Varying a minibinder against an HDOD protein

The binder covered a largely helical surface of the HD-like signal output (HDOD) protein from Granulicella aggregans, a nonpolar patch bordered by charged side chains and loops. All structures here were computed, and every effect reflects a model's assessment of the predicted interface rather than a measurement.

Target sequence: MQHEPHSRDSGVTGPPRYSVDAYAQSVADILPGLPILTTTRLQLELLLNDPVVDLRAVTDVILADVGATLQILRTVGREFTATDGRPDRIEDCIVSLSAARCHQVVCAPNDSESETFAEEWQFRRMRAERARELARDREGFSPEEAYLVGLLHRLGTIPHLLGWNINTSTSDEDDALGVMLAFHWNLPDCVLSASSERHEDAETAKWRDILERADQLTQQSTL

Starting binder, 64 residues: MEDDFDSKRAIRALYLMFDIAESATDDSDTKRRIRKYFEDALEEIRRNGEDGEDALFEFFALFR

Computed backbone of the complex, before any changes:
């Protein structure tokens, strides 16, 4: 059992700073609502309230939005264990949760300004599309895993965008946070493996080339 | 077994963070301290299984 560090508790009026226990609580129980673009929420309202739910259309709309994708993945990660046959594909996650549960997870109002994140979400979506294309012709790579890897690469930078008071100030600290989030949210193994660029591990190294190429192609497209 | 699977994911996450931390410094004394913390966390994960997440958070504290 860990107890809180004694020296940090004396700063009652200052900005919150995470201790190990407070950080664990924040990551384990509640991350502030992830920004989901207004257009995504409106599309999902229409699709999920239709008497006949179009699973493919719902899947495509969710995968186009980083916040919606993460909300679905971490909800499944929290609610399912490996023994329960945890789904890793978004289509399978939606089926496992049901349409009603998906509506609760992705259509709830979010206080964060979605336009602030629109450019970053668009960059990540484009990188995910490029990674999927690159994986199609590579043996041993699932295009669906490559899409998630491209979408969620460097996950640890997202909390800073959300305004969390996270004590990370370097790229290496951000990547360590990404590893912790991917593990804690029980995200697919490919996302854990692709959380950092500093690896000697063969599983992680296999994603590096795809990510570098997808990133280059995405940057070229935005010119 | 699920416990074995979860312990393997925790150990992998620990290795990933260890690589980041050790690569971030050239100081041999700092590398030695990082390795000691890594070995302590690894032993805790192997001993406790599903309680290994606490060991991961303790190791993550090195980055703060």
């Amino acid at each position: 059992m860990q107890h809180e560090p004694h020296s940090r508790d004396s700063g009652v009026t200052g900005p919150p700073r995470y201790s190990v226990d407070a950080y664990a609580q924040s990551v384990a129980d509640i991350l502030p609502g992830l920004p989901i673009l207004t257009t995504t929420r409106l599309q999902l309202e229409l699709l999920l309230n239709d008497p006949v739910v179009d699973l493919r259309a719902v899947t495509d709309v969710i995968l186009a939005d980083v916040g919606a994708t993460l909300q679905i993945l971490r909800t499944v990660g929290r609610e399912f264990t490996a023994t329960d046959g945890r789904p890793d594909r978004i289509e399978d996650c939606i089926v496992s949760l049901s349409a009603a549960r998906c509506h609760q997870v992705v259509c709830a109002p979010n206080d964060s300004e979605s336009e602030t994140f629109a450019e970053e979400w668009q960059f990540r979506r484009m990188r995910a599309e490029r990674a999927r294309e690159l994986a199609r012709d590579r043996e041993g790579f699932s295009p669906e895993e490559a899409y998630l890897v491209g979408l969620l690469h460097r996950l640890g930078t997202i909390p800073h965008l959300l305004g969390w008071n996270i004590n990370t100030s370097t790229s290496d600290e951000d990547d360590a946070l990404g590893v912790m989030l991917a593990f804690h949210w029980n995200l697919p193994d490919c996302v854990l493996s692709a959380s950092s660029e500093r690896h000697e591990d063969a599983e992680t190294a296999k994603w590096r080339d795809i990510l570098e190429r997808a990133d280059q192609l995405t940057q070229q497209s935005t010119l | 077994m699920e416990d074995d699977f979860d312990s393997k994911r925790a150990i992998r996450a620990l290795y990933l963070m260890f690589d980041i931390a050790e690569s971030a410094t050239d100081d041999s004394d700092t590398k030695r301290r990082i390795r000691k913390y890594f070995e302590d966390a690894l032993e805790e994960i192997r001993r406790n299984g599903e309680d290994g997440e606490d060991a991961l958070f303790e190791f993550f504290a090195l980055f703060r």

The binder's first helix laid A10, A13, L16 and M17 over the target's A176, V179, M180, F183 and L192, with binder R9 and R12 making salt bridges nearby. Its third helix set L56, F57 and F60 against a surface spanning the target's Y23, M180 and F183. Each variant was built on the best design so far, the incumbent, and compared with it. All substitutions refer to the binder.

With E2L+R9W+D19S, the modelled interaction became much weaker. No reliable pose emerged. Binder E2 had lacked steady contact and D19 had only grazed the target, but R9 had lain against the target's F183, hydrogen-bonded to the L187 backbone and formed a salt bridge with D189. Tryptophan cannot supply that charge, making R9W the likeliest cause, though it was not tested alone.

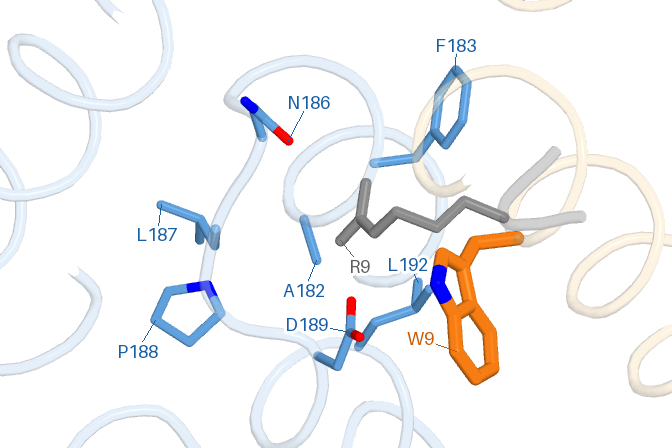
R9W overlaid on the earlier pose near target F183, L187 and D189, with the old side chain gray, the new one orange and target residues blue. Each close-up shows one of several predicted models, with close polar atoms joined by dashes; some don't hold up in repeat predictions, and the text doesn't count them.

I20L+F60L+R64F weakened the modelled interaction. Binder L20 kept the target's D172, D175 and S196 and added A176 and R198, while position 64, in the terminal loop, moved from target Y18 to E173 and A176. The smaller leucine at 60 lost target L177, suggesting that an aromatic ring filled this space better.

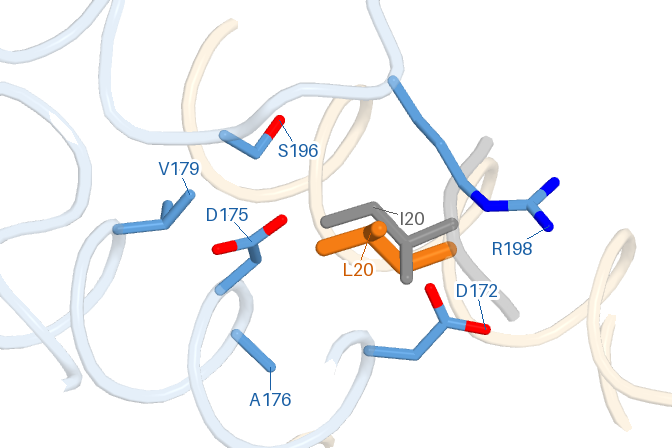
I20L beside target D172, D175, A176, S196 and R198.

M17Q+F57L+F63L gave a much weaker modelled interaction. The binder could no longer be placed with confidence. Its M17 had covered the target's A176, V179 and M180, its F57 had reached V20, Y23, A24 and M180, and its F63 had rested on E173 and A176. Adding a polar amide while removing two rings probably eroded the nonpolar contact.

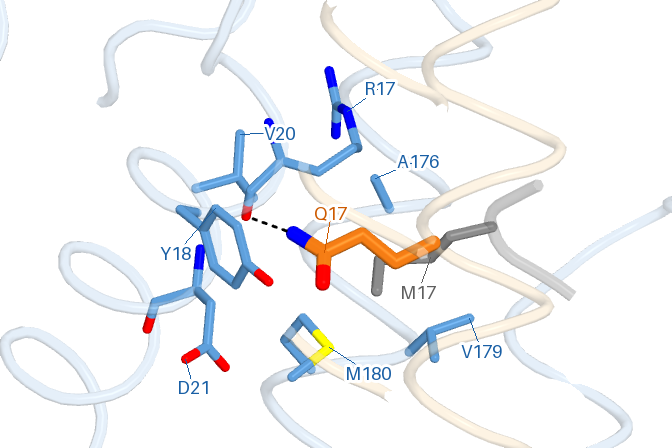
M17Q with target A176, V179 and M180.

For R9Q+L56W+R64Q, the modelled interaction was far weaker. The pose was uncertain, so only the old contacts offered clues. Neutral glutamine could not reproduce binder R9's salt bridge to target D189, and tryptophan may have been too bulky where binder L56 had met target M180 and F183. Binder R64 had touched only the target's Y18.

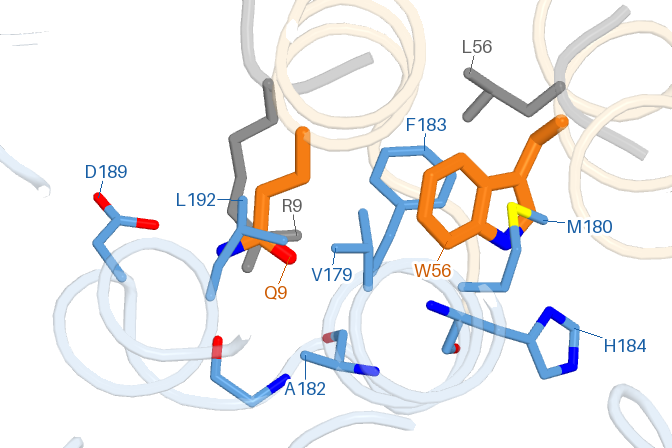
R9Q and L56W overlaid on the earlier pose near target M180, F183 and D189.

The modelled interaction got weaker with E53Q+F57L. Binder E53 had leaned on the target's F183 and hydrogen-bonded to H184, whereas glutamine bonded to target Q25 instead. Leucine at 57 retained target M180 but lost V20, Y23 and A24. Either loss could explain the result.

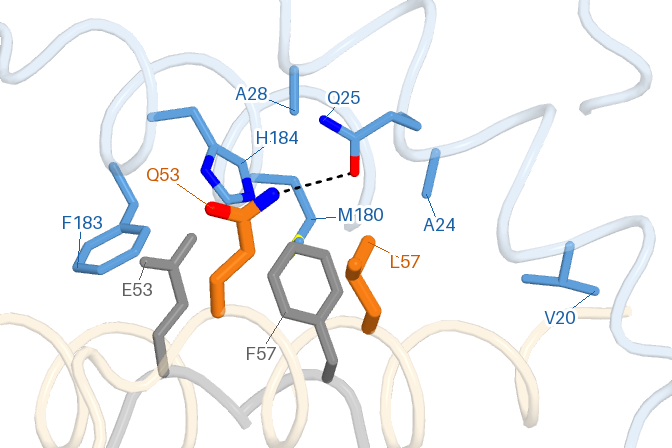
E53Q and F57L among target V20, A24, Q25, M180, F183 and H184.

R9V+A10V+I20M made the modelled interaction much weaker. The binder adopted a different pose: its positions 9 and 10 left the target's F183, the first for D172 and E173 and the second for M180, while binder M20 landed on target P159, W164 and L177. Removing the arginine's polar links may have released the original orientation.

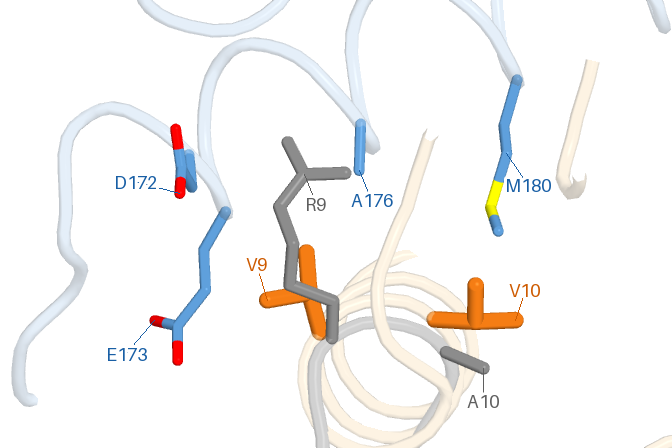
R9V and A10V near target D172, E173, A176 and M180, with the earlier binder overlaid on the variant's pose.

A13G+E58W left the modelled interaction far weaker. No dependable pose was found. Glycine removed the methyl group that binder A13 had pressed against target F183, and it also tends to destabilize helices. Binder E58 had only brushed target V20, so the role of its bulky replacement was unclear.

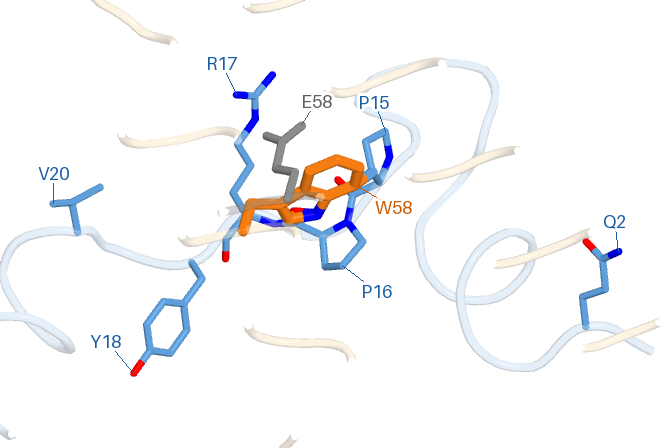
E58W near target P16, R17, Y18 and V20.

After E53S+L56F, the modelled interaction weakened sharply. The binder's placement was again unresolved. Serine was probably too short to preserve binder E53's hydrogen bond to target H184, and a rigid ring may have fitted poorly where binder L56 had nestled against target M180 and F183.

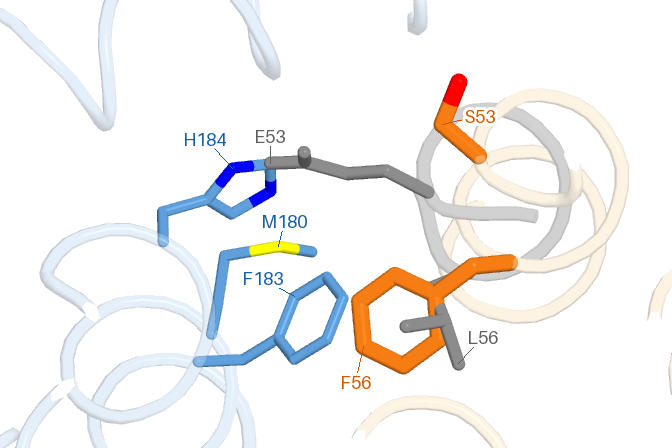
E53S and L56F beside target M180, F183 and H184.

With F60Y+A61L, the modelled interaction got stronger. Binder Y60 kept all of the phenylalanine's partners, the target's Y23, A176, L177 and M180, while adding a hydroxyl group. Binder position 61 went from no steady contact to a light touch on target P16 and Y18. These small differences did not clearly explain the gain. Both substitutions were carried forward in the new incumbent.

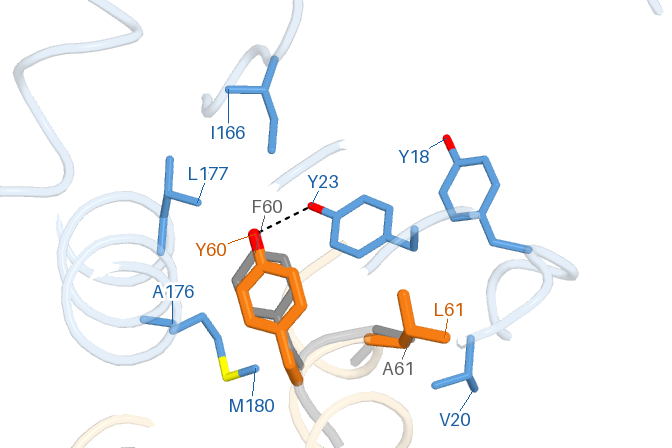
F60Y and A61L with target Y18, Y23, A176, L177 and M180.

A13R+S23G produced a much weaker modelled interaction. The model found no convincing pose. A long, charged arginine probably could not fit where binder A13 sat against target F183. Glycine also removed the side chain of binder S23, a residue that had touched target R198.

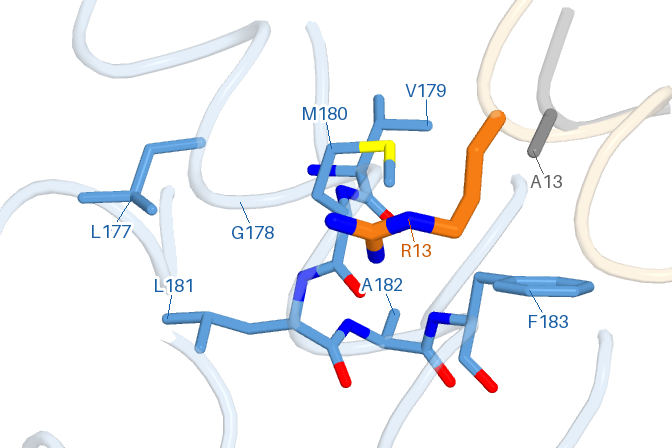
A13R overlaid on the earlier pose near target V179, M180 and F183.

F5A+G52A strengthened the modelled interaction. Binder position 5 gave up contact with target F183 and only skimmed A82, while position 52 had no steady target contact before or after. A close approach of like charges between binder D19 and target E200 also disappeared. The contacts explained little, although alanine may have steadied the third helix better than glycine. This variant became the incumbent.

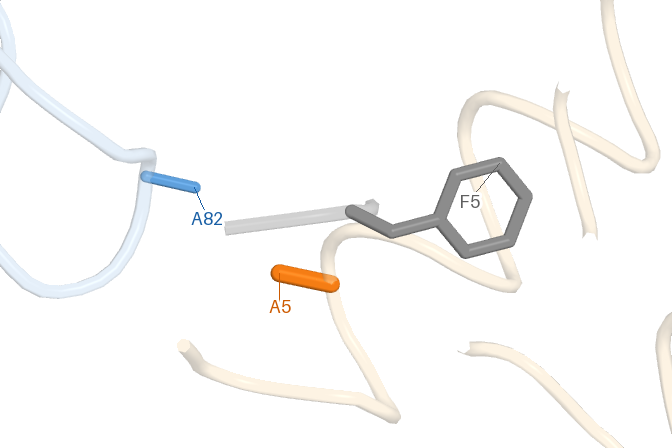
F5A near target A82, with the earlier binder overlaid on the variant's pose.

The modelled interaction was far weaker with A13R+S23K. Once more there was no trustworthy pose. Lysine would have brought a positive charge to where binder S23 met target R198. Still, arginine at binder position 13 had now fared badly with two very different partners, which pointed toward crowding against target F183.

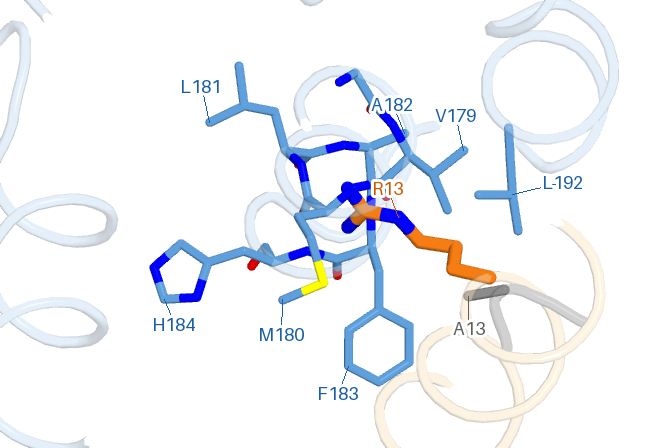
A13R overlaid on the earlier pose near target M180, F183, H184 and L192.

R12W+Y15H left the modelled interaction essentially unchanged. In the incumbent, binder R12 hydrogen-bonded to the target's S193 and T204 and formed a salt bridge with E203. Tryptophan instead lay against target D189, L192 and S193, perhaps trading polar links for comparable packing. Binder position 15 made no steady contact either way. Neither substitution was kept.

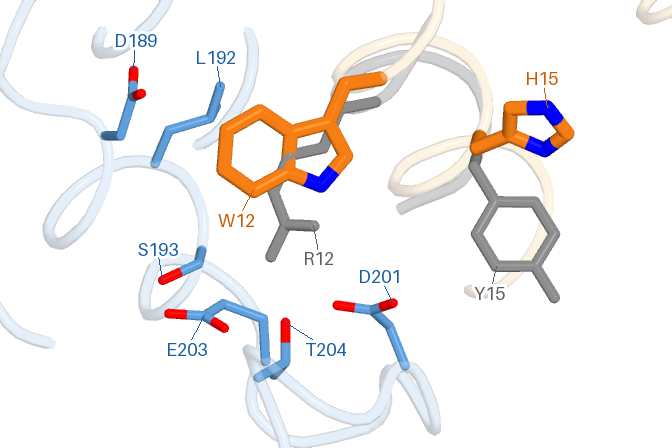
R12W and Y15H near target D189, L192, S193, E203 and T204.

E2D+L16S also made little difference to the modelled interaction. Binder D2 gained a hydrogen bond to target T83. At binder position 16, serine still touched target V179 and replaced packing on L192 with a hydrogen bond to its backbone. Binder I20 and S23 lost target S196 and R198, respectively. Gains and losses may have cancelled, and the incumbent stayed.

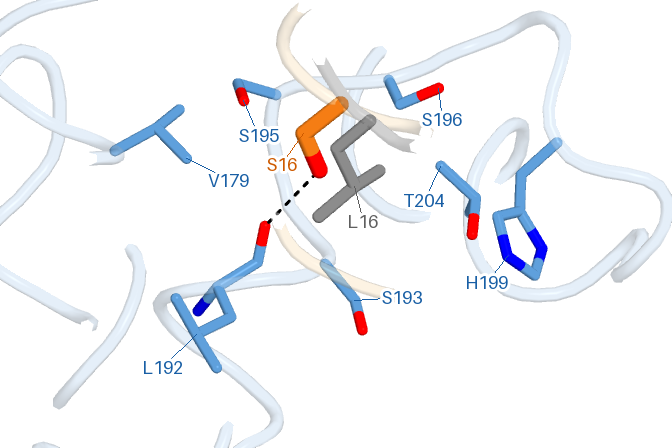
L16S beside target V179, L192 and S196.

D19P+E53K greatly weakened the modelled interaction. Binder position 19 went from resting on target E200 to grazing R198, and proline probably disturbed the first helix. Binder K53 kept target F183 but lost H184 and its hydrogen bond. Elsewhere, binder I20, S23 and F63 each lost a contact, which new ones from binder L61 and R64 evidently did not offset.

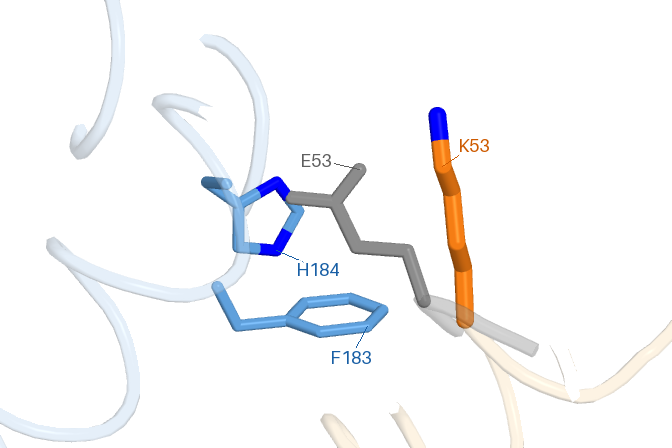
E53K beside target F183 and H184.

R12K+F57W+R64V made the modelled interaction stronger. Binder K12 preserved the hydrogen bond to target S193 and the salt bridge to E203. Binder F57 had by now been packing only on target M180, whereas tryptophan reached Y23, A24, V27, L177 and M180. Binder position 64 exchanged glancing contacts for packing on target R17. The larger ring was the most plausible source of the gain, though it was not isolated, and all three substitutions were kept.

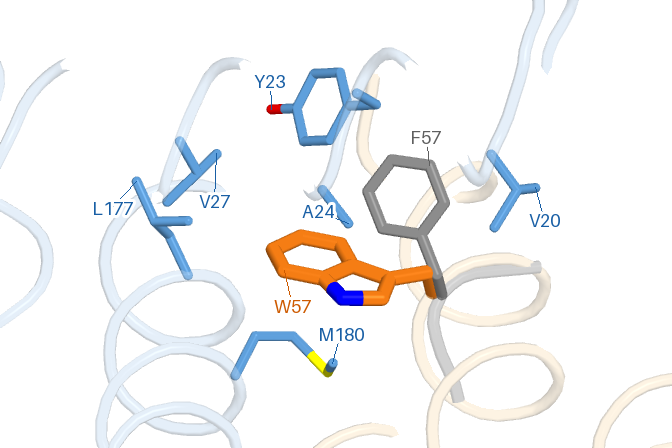
F57W among target Y23, A24, V27, L177 and M180.

The last variant was the best overall, carrying F5A+R12K+G52A+F57W+F60Y+A61L+R64V. Its predicted interface was confident, and its modelled interaction was much stronger than that of the starting design.

Final binder: MEDDADSKRAIKALYLMFDIAESATDDSDTKRRIRKYFEDALEEIRRNGEDAEDALWEFYLLFV

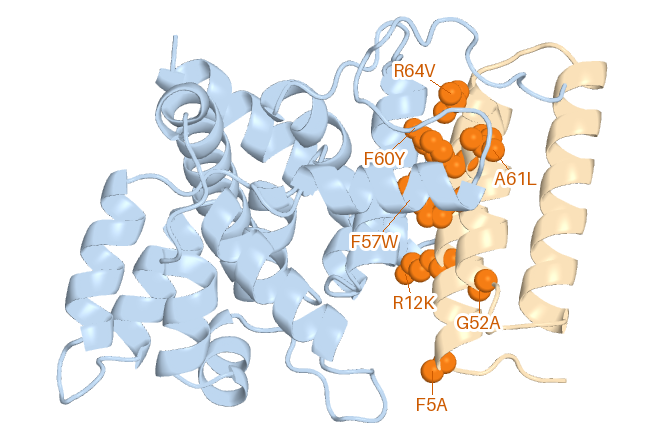
The final complex, with the target pale blue, the binder pale orange and side chains that differ from the start as orange spheres.

The predictions favored large aromatic side chains at binder positions 57 and 60, covering the target's Y23, L177 and M180, with Y60 also hydrogen-bonding to Y23 in the final model. Around target M180 and F183, they favored small alanines at binder positions 10 and 13, methionine at 17 and leucine at 56. At the rim, they favored binder R9 reaching target D189 and the L187 backbone, and binder E53 reaching target H184, since every variant replacing either had a weaker modelled interaction. Binder positions 12 and 16 appeared more tolerant.

Because substitutions always came in groups, these preferences remained inferences. On that footing, the predictions argued against leucine at binder positions 57 or 60, aromatic rings at 56, arginine at 13, loss of the charges at 9 and 53, and new glycine or proline residues in the first helix.